# Point mutants of a minibinder against a dirigent protein

The target was a dirigent protein from Amygdaloideae.

Target sequence: MSSFQCFTLFTLYSTFFYSVDGIEVRKIIKSQQTEKTSHLHFFFHDILSGKNPSAVRIAGPLNSTITTFGATMMINDALTEKQEPTSKIVGRAQGLYSVAAQRDHEFALLVIMNFVFVEGIYKGSTISILGRNPVLNNVREMPIIGGTGLFRFARGYALAHTVWFNPTGDAIVEYNVFVSHF

Starting binder sequence: DEEFARLMKAALEAMEKADRTQKPEDYEPLLKILEDAIKAAKTDVARAFFESLLRIFRSRAERAQ

All structures and binding effects reported here were predicted by computation, not measured in the laboratory.

## 1. Ser59 to His

Ser59, in the binder's third helix, lay against the target's loop residues Asp104 and His105 and hydrogen-bonded to the His105 backbone. The His mutant was predicted to bind more weakly than the starting design, which was retained. His59 still touched His105 but lost the hydrogen bond and the Asp104 contact, and binder Ser52 separated from target Thr67. The ring was probably too bulky to approach the backbone as the small hydroxyl had.

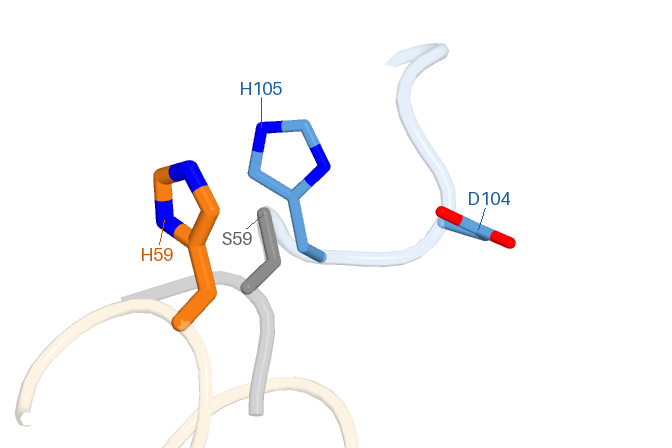
Ser59 to His beside target Asp104 and His105, with the old side chain in gray, the new one in orange and target residues in blue. Throughout, dashed lines are the polar contacts of just the one model drawn; some don't hold up in repeat predictions, and the text doesn't count them.

## 2. Ser59 to Gly

Mutation of the same serine to Gly removed the side chain that met target Asp104 and His105. Predicted affinity decreased sharply from that of the starting design. Gly59 only grazed His105, and binder Met15 lost contact with target Leu136. Both replacements of Ser59 gave up its hydrogen bond, suggesting that this bond mattered, and glycine may also have loosened the helix.

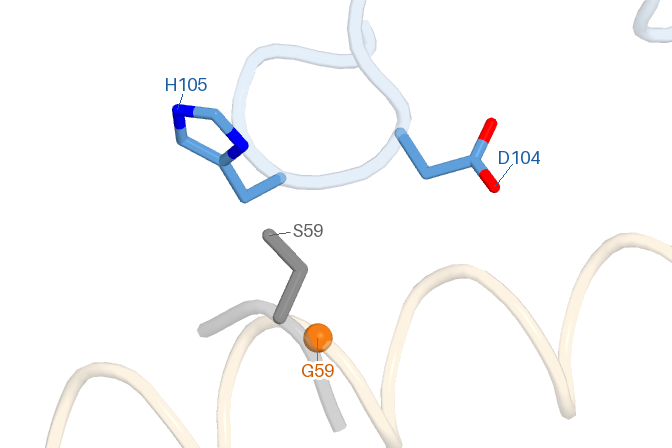
Ser59 to Gly, with target Asp104 and His105.

## 3. Glu16 to His

Glu16, in the binder's first helix, touched only target Asn138 before its mutation to His. The modelled interface improved, and this mutant became the best design so far. His16 hydrogen-bonded to Asn138 and reached the target's strand residues His161 and Thr162. Binder Met8 gained contacts with target Asn166 and Pro167, as did binder Arg20 with Asn138. A polar ring appeared well suited to bridging the polar side chains of loop and strand.

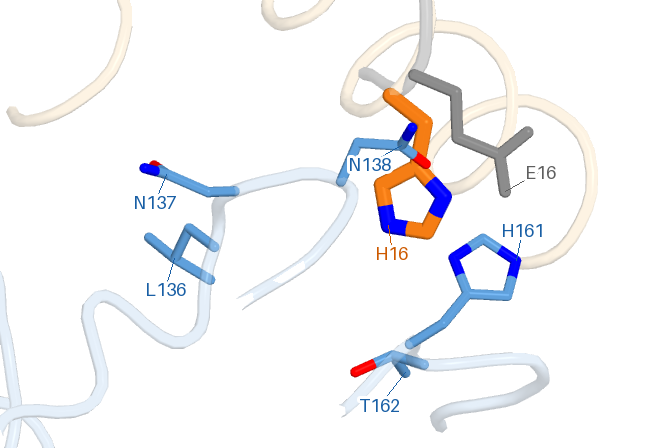
Glu16 to His among target Leu136, Asn137, Asn138, His161 and Thr162.

## 4. Phe4 to Met

Near the binder's N terminus, Phe4 rested on target Pro167. Its mutation to Met was predicted to improve binding and was carried forward with His16. Met4 touched the same proline and nothing new, so the contacts did not explain the gain. A flexible side chain may simply have fitted the proline more comfortably than a rigid ring.

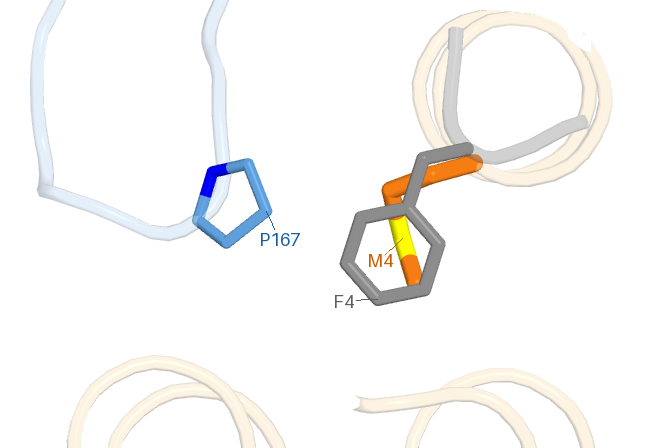
Phe4 to Met next to target Pro167.

## 5. Arg63 to Leu

Binder Arg63, which lay against target His105 near the end of the third helix, was changed to Leu. Predicted affinity was about that of the best design so far, and arginine stayed. Leu63 maintained the contact, while binder Arg60 added a hydrogen bond to the His105 backbone. A positive charge seemed unnecessary at position 63.

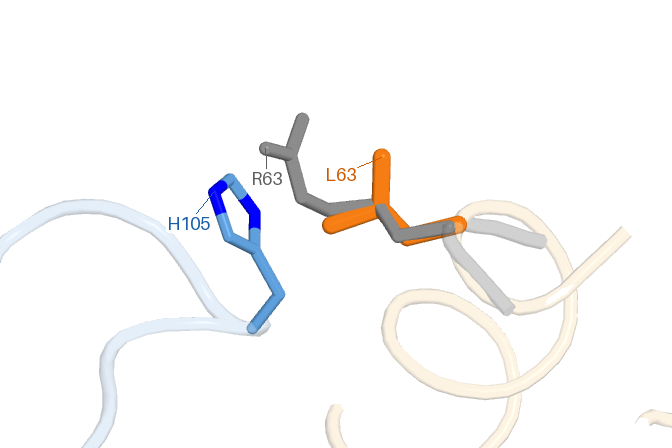
Arg63 to Leu beside target His105.

## 6. His16 to Leu

In the best design so far, binder His16 contacted target Asn138, His161 and Thr162, although its hydrogen bond was no longer present. Replacing it with Leu gave a poorer predicted binder. Leu16 retained only Asn138. Elsewhere, binder Arg20 and Ala46 lost their target contacts, while binder Phe49 gained target Thr67 and Gly169. An aliphatic side chain was probably a poor match for this polar site.

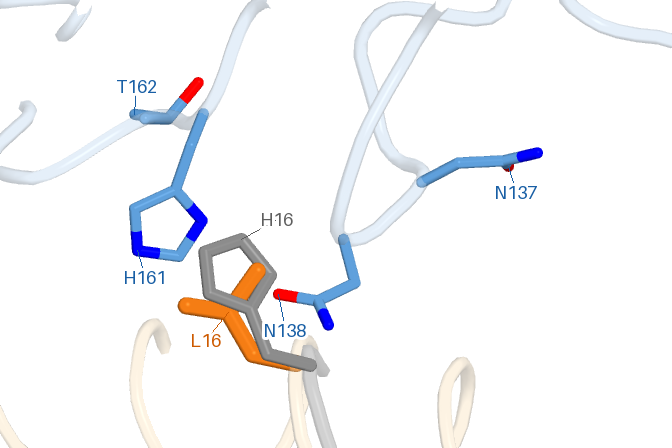
His16 to Leu, with target Asn137, Asn138, His161 and Thr162.

## 7. His16 to Phe

Phe was next substituted for the histidine that spanned target Asn138, His161 and Thr162. This mutation was predicted to impair binding. Phe16 kept all three partners and added target Asn137, although binder Arg20 lost Asn138. Reaching the strand with a ring was apparently insufficient, which pointed to a role for histidine's polarity.

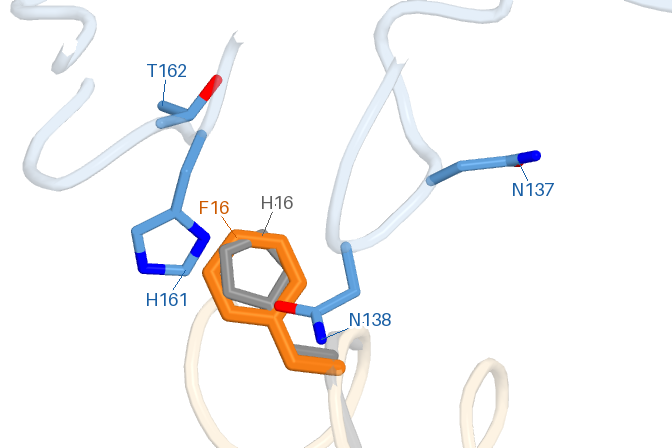
His16 to Phe, with target Asn137, Asn138, His161 and Thr162.

## 8. Ala46 to Glu

Ala46, a contact of target Pro167 in the binder's third helix, was mutated to Glu. Predicted binding was essentially unchanged, and the mutation was not kept. Glu46 still touched Pro167, and binder Phe49 gained target Gly169. The position probably lay near enough to the interface rim for a carboxylate to remain in solvent.

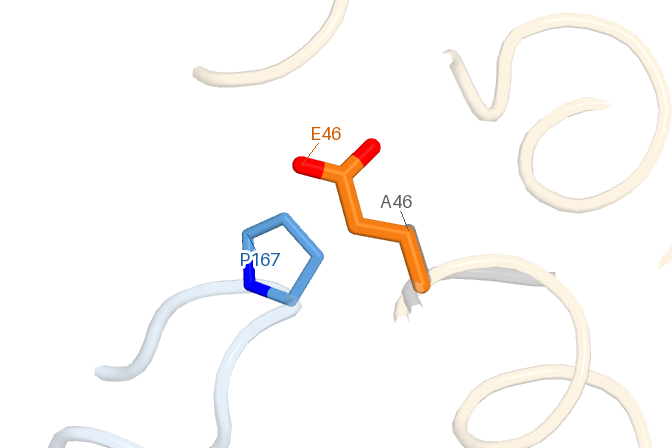
Ala46 to Glu next to target Pro167.

## 9. Phe49 to Asp

Binder Phe49 covered target Phe165 and Pro167. With Asp in its place, the modelled interface deteriorated. Asp49 left both residues, instead forming a hydrogen bond with target Thr67 and a salt bridge with target Arg103. Binder Ala46 also lost Pro167, and binder Ser52 lost Thr67. The new polar bonds apparently could not compensate for the nonpolar surface that the aromatic ring had buried.

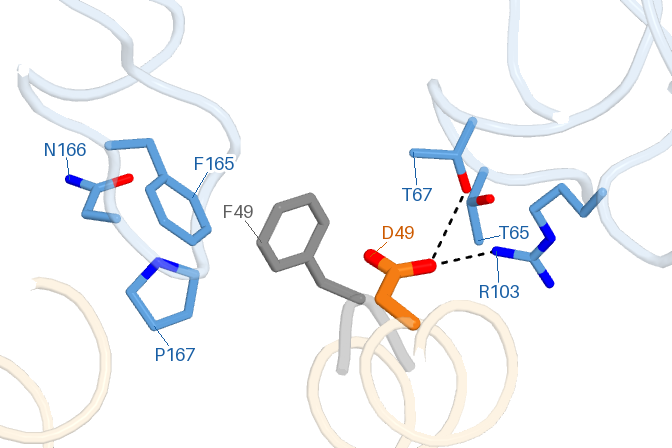
Phe49 to Asp among target Thr65, Thr67, Arg103, Phe165, Asn166 and Pro167.

## 10. His16 to Gln

Binder His16, bridging target Asn138 to His161 and Thr162, was changed to Gln. The mutant was predicted to bind about as tightly as the best design so far, so histidine remained. Gln16 touched Asn138 and hydrogen-bonded to the Thr162 backbone. Across the series, this site seemed to prefer a neutral polar residue linking loop and strand, a description that fitted His and Gln but not Glu, Leu or Phe.

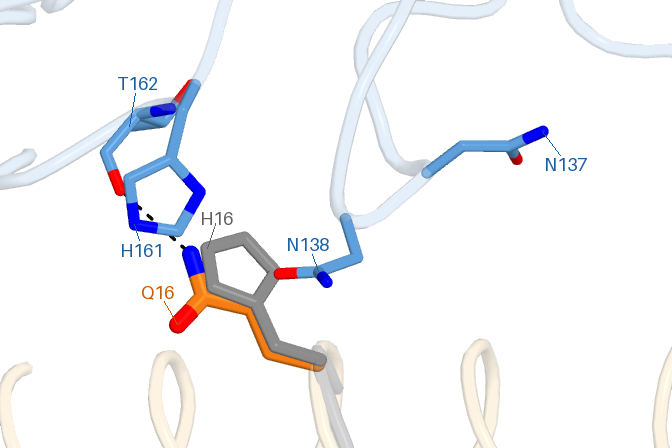
His16 to Gln, with target Asn137, Asn138, His161 and Thr162.

## 11. Arg63 to Ala

Binder Arg63 was shortened to Ala at its contact with target His105. Predicted affinity hardly moved, and the best design so far stood. Even alanine touched His105, and binder Phe49 picked up target Gly169. Together with the Leu mutant, this suggested that neither length nor charge contributed much here.

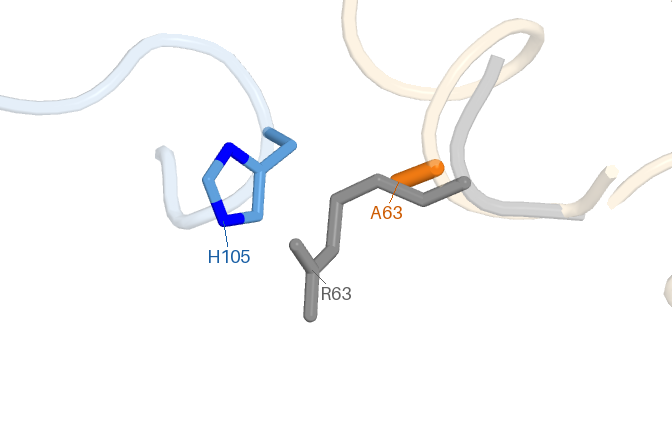
Arg63 to Ala beside target His105.

## 12. Phe50 to Ile

Phe50, another binder residue bordering target Pro167, was replaced with Ile. The mutant was predicted to bind more tightly and became the best design so far, now carrying Met4, His16 and Ile50. Ile50 kept the proline contact, and neighbouring Phe49 extended to target Thr67 and Gly169. The smaller residue may have given Phe49 room to settle, although the same added contacts had accompanied weaker predicted binding in the Leu16 mutant.

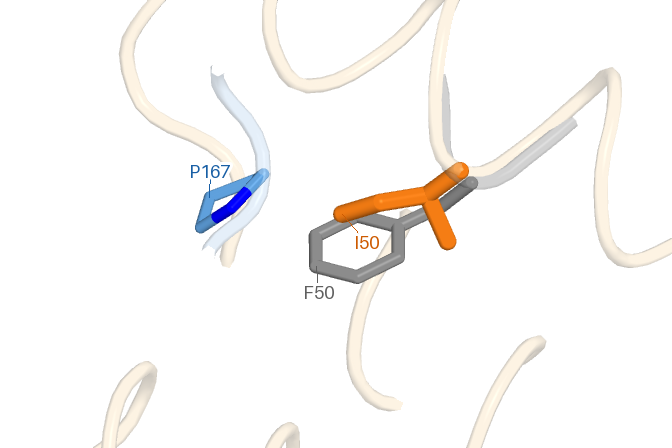
Phe50 to Ile next to target Pro167.

## 13. Asp19 to Tyr

Binder Asp19, in the first helix, touched target Asn137 and Asn138 and hydrogen-bonded to the Asn138 backbone. Mutation to Tyr decreased predicted affinity. Tyr19 contacted both asparagines without that bond, while binder His16 lost target Thr162 and binder Arg20 lost Asn138. The short carboxylate probably anchored this loop in a way that the long aromatic side chain could not.

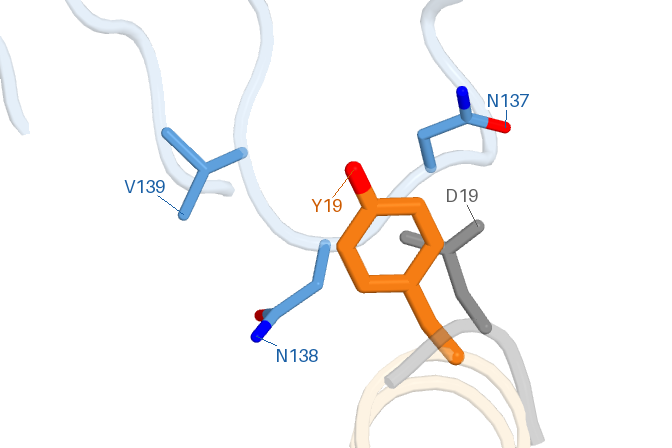
Asp19 to Tyr, with target Asn137, Asn138 and Val139.

## 14. Arg63 to Leu, with Ile50 present

Binder Arg63, still against target His105, was again mutated to Leu, this time in the design containing Ile50. The result was neither a better nor a poorer predicted binder, and it was set aside. Leu63 kept the contact, and binder Ser59 and Arg60 gained hydrogen bonds to the His105 side chain and backbone, respectively. Those extra bonds brought no evident benefit, and position 63 again appeared tolerant.

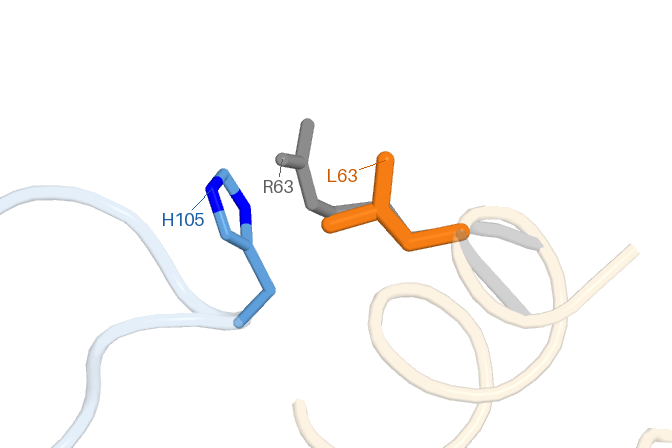
Arg63 to Leu in the Ile50 design, beside target His105.

## 15. Leu12 to Phe

Leu12, in the binder's first helix, lay along the target strand formed by Thr162, Val163, Trp164 and Phe165. The Phe mutant was predicted to bind far more weakly than the best design so far. Phe12 lost Trp164, binder Met8 lost target Asn166, and binder His16 lost target His161 and Thr162. Although His16 and Asp19 of the binder gained hydrogen bonds to target Asn138, the larger ring seemed to have wedged the helix away from the strand.

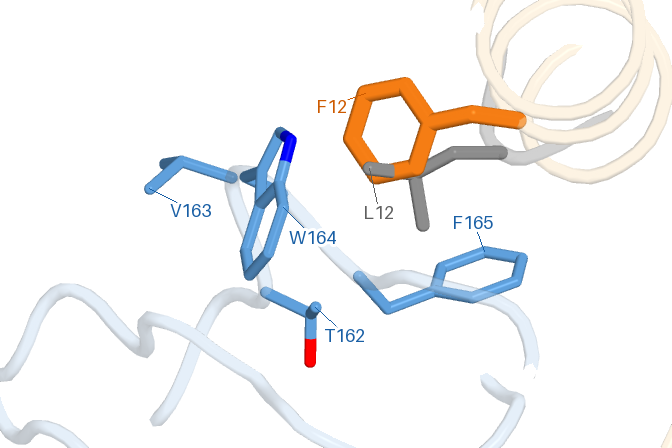
Leu12 to Phe along target Thr162, Val163, Trp164 and Phe165.

## 16. Leu53 to Glu

Binder Leu53, in the third helix, contacted target Leu136 and Phe165. Its mutation to Glu was predicted to impair binding severely. The mutant could not be placed reliably on the target, so its contacts were unknown. The likely cause was the cost of burying a charge between two hydrophobic side chains.

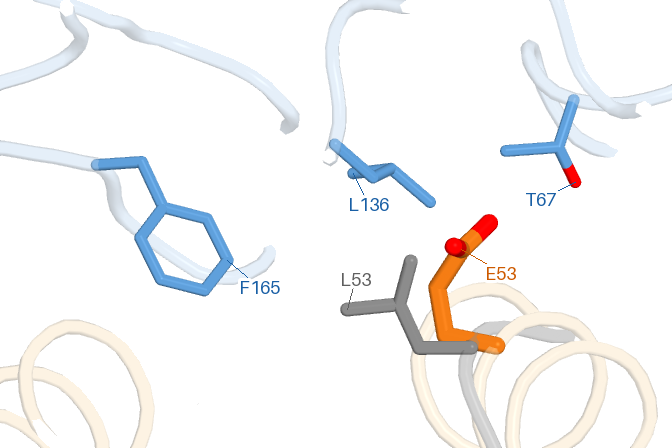
Leu53 to Glu, with the mutant superimposed on the earlier design's pose, near target Thr67, Leu136 and Phe165.

## 17. Met15 to Asp

Binder Met15, which rested on target Phe165 in the best design so far, was changed to Asp. The modelled interface deteriorated markedly. Asp15 made only marginal contact with target Leu136, and binder His16, Arg20 and Leu53 lost target Thr162, Asn138 and Phe165, respectively. A short, charged residue probably left the hydrophobic patch poorly covered and disturbed the surrounding packing.

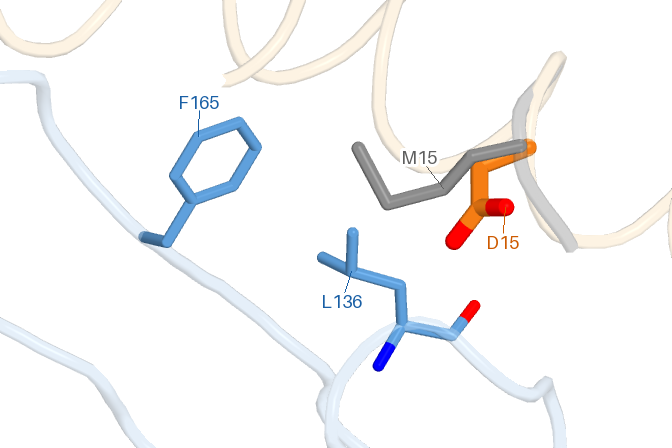
Met15 to Asp, with target Leu136 and Phe165.

## 18. Leu12 to Trp

Trp was substituted for binder Leu12 against the target strand from Thr162 to Phe165. This produced a much poorer predicted binder. Trp12 reached target Leu136 but lost Val163 and Trp164, while binder Met8, Met15 and His16 lost target Asn166, Phe165 and His161, respectively. New hydrogen bonds from binder His16 and Arg60 to the target backbone did not compensate. As with Phe, the site appeared too confined for an aromatic ring.

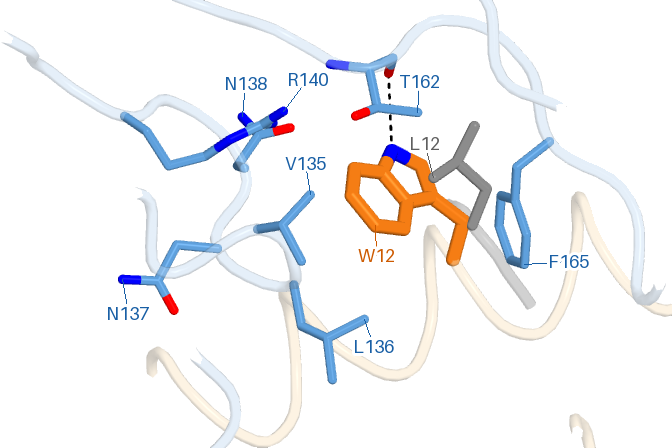
Leu12 to Trp among target residues including Leu136, Asn138, Thr162 and Phe165.

## Final design and target preferences

The best design overall combined Phe4 to Met, Glu16 to His and Phe50 to Ile. It was predicted to bind far more tightly than the starting design, and its interface was modelled with confidence.

Final binder sequence: DEEMARLMKAALEAMHKADRTQKPEDYEPLLKILEDAIKAAKTDVARAFIESLLRIFRSRAERAQ

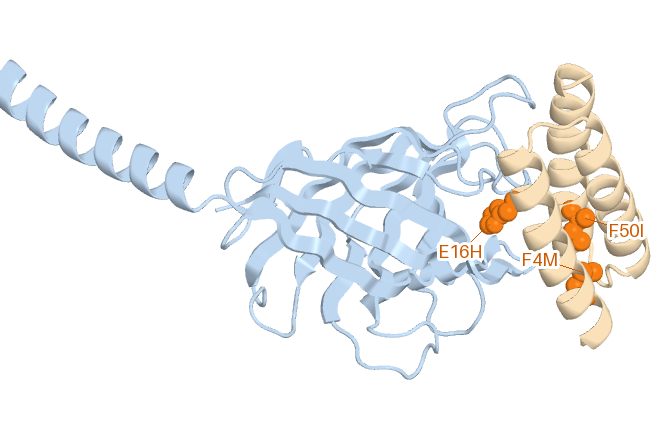
The whole final complex, with the target in pale blue, the binder in pale orange and the side chains that differ from the start as orange spheres.

The predictions favored a hydrophobic centre in which binder Leu12, Met15, Phe49 and Leu53 covered target Phe165 and its surroundings, including Leu136 and Pro167. Leucine suited position 12 much better than larger aromatics, and acidic residues were unfavorable at positions 15, 49 and 53. Around target Pro167, Met at binder position 4 and Ile at position 50 were each preferred to Phe.

Around this centre, the predictions favored well-placed polar residues: binder Asp19 and Ser59 bonding to the target backbone at Asn138 and His105, and His or Gln at position 16 linking target Asn138 to Thr162. Binder positions 46 and 63 tolerated the replacements tried. The changes to avoid, by these predictions, were charge or excess bulk in the centre, nonpolar residues at position 16, and loss of either backbone hydrogen bond.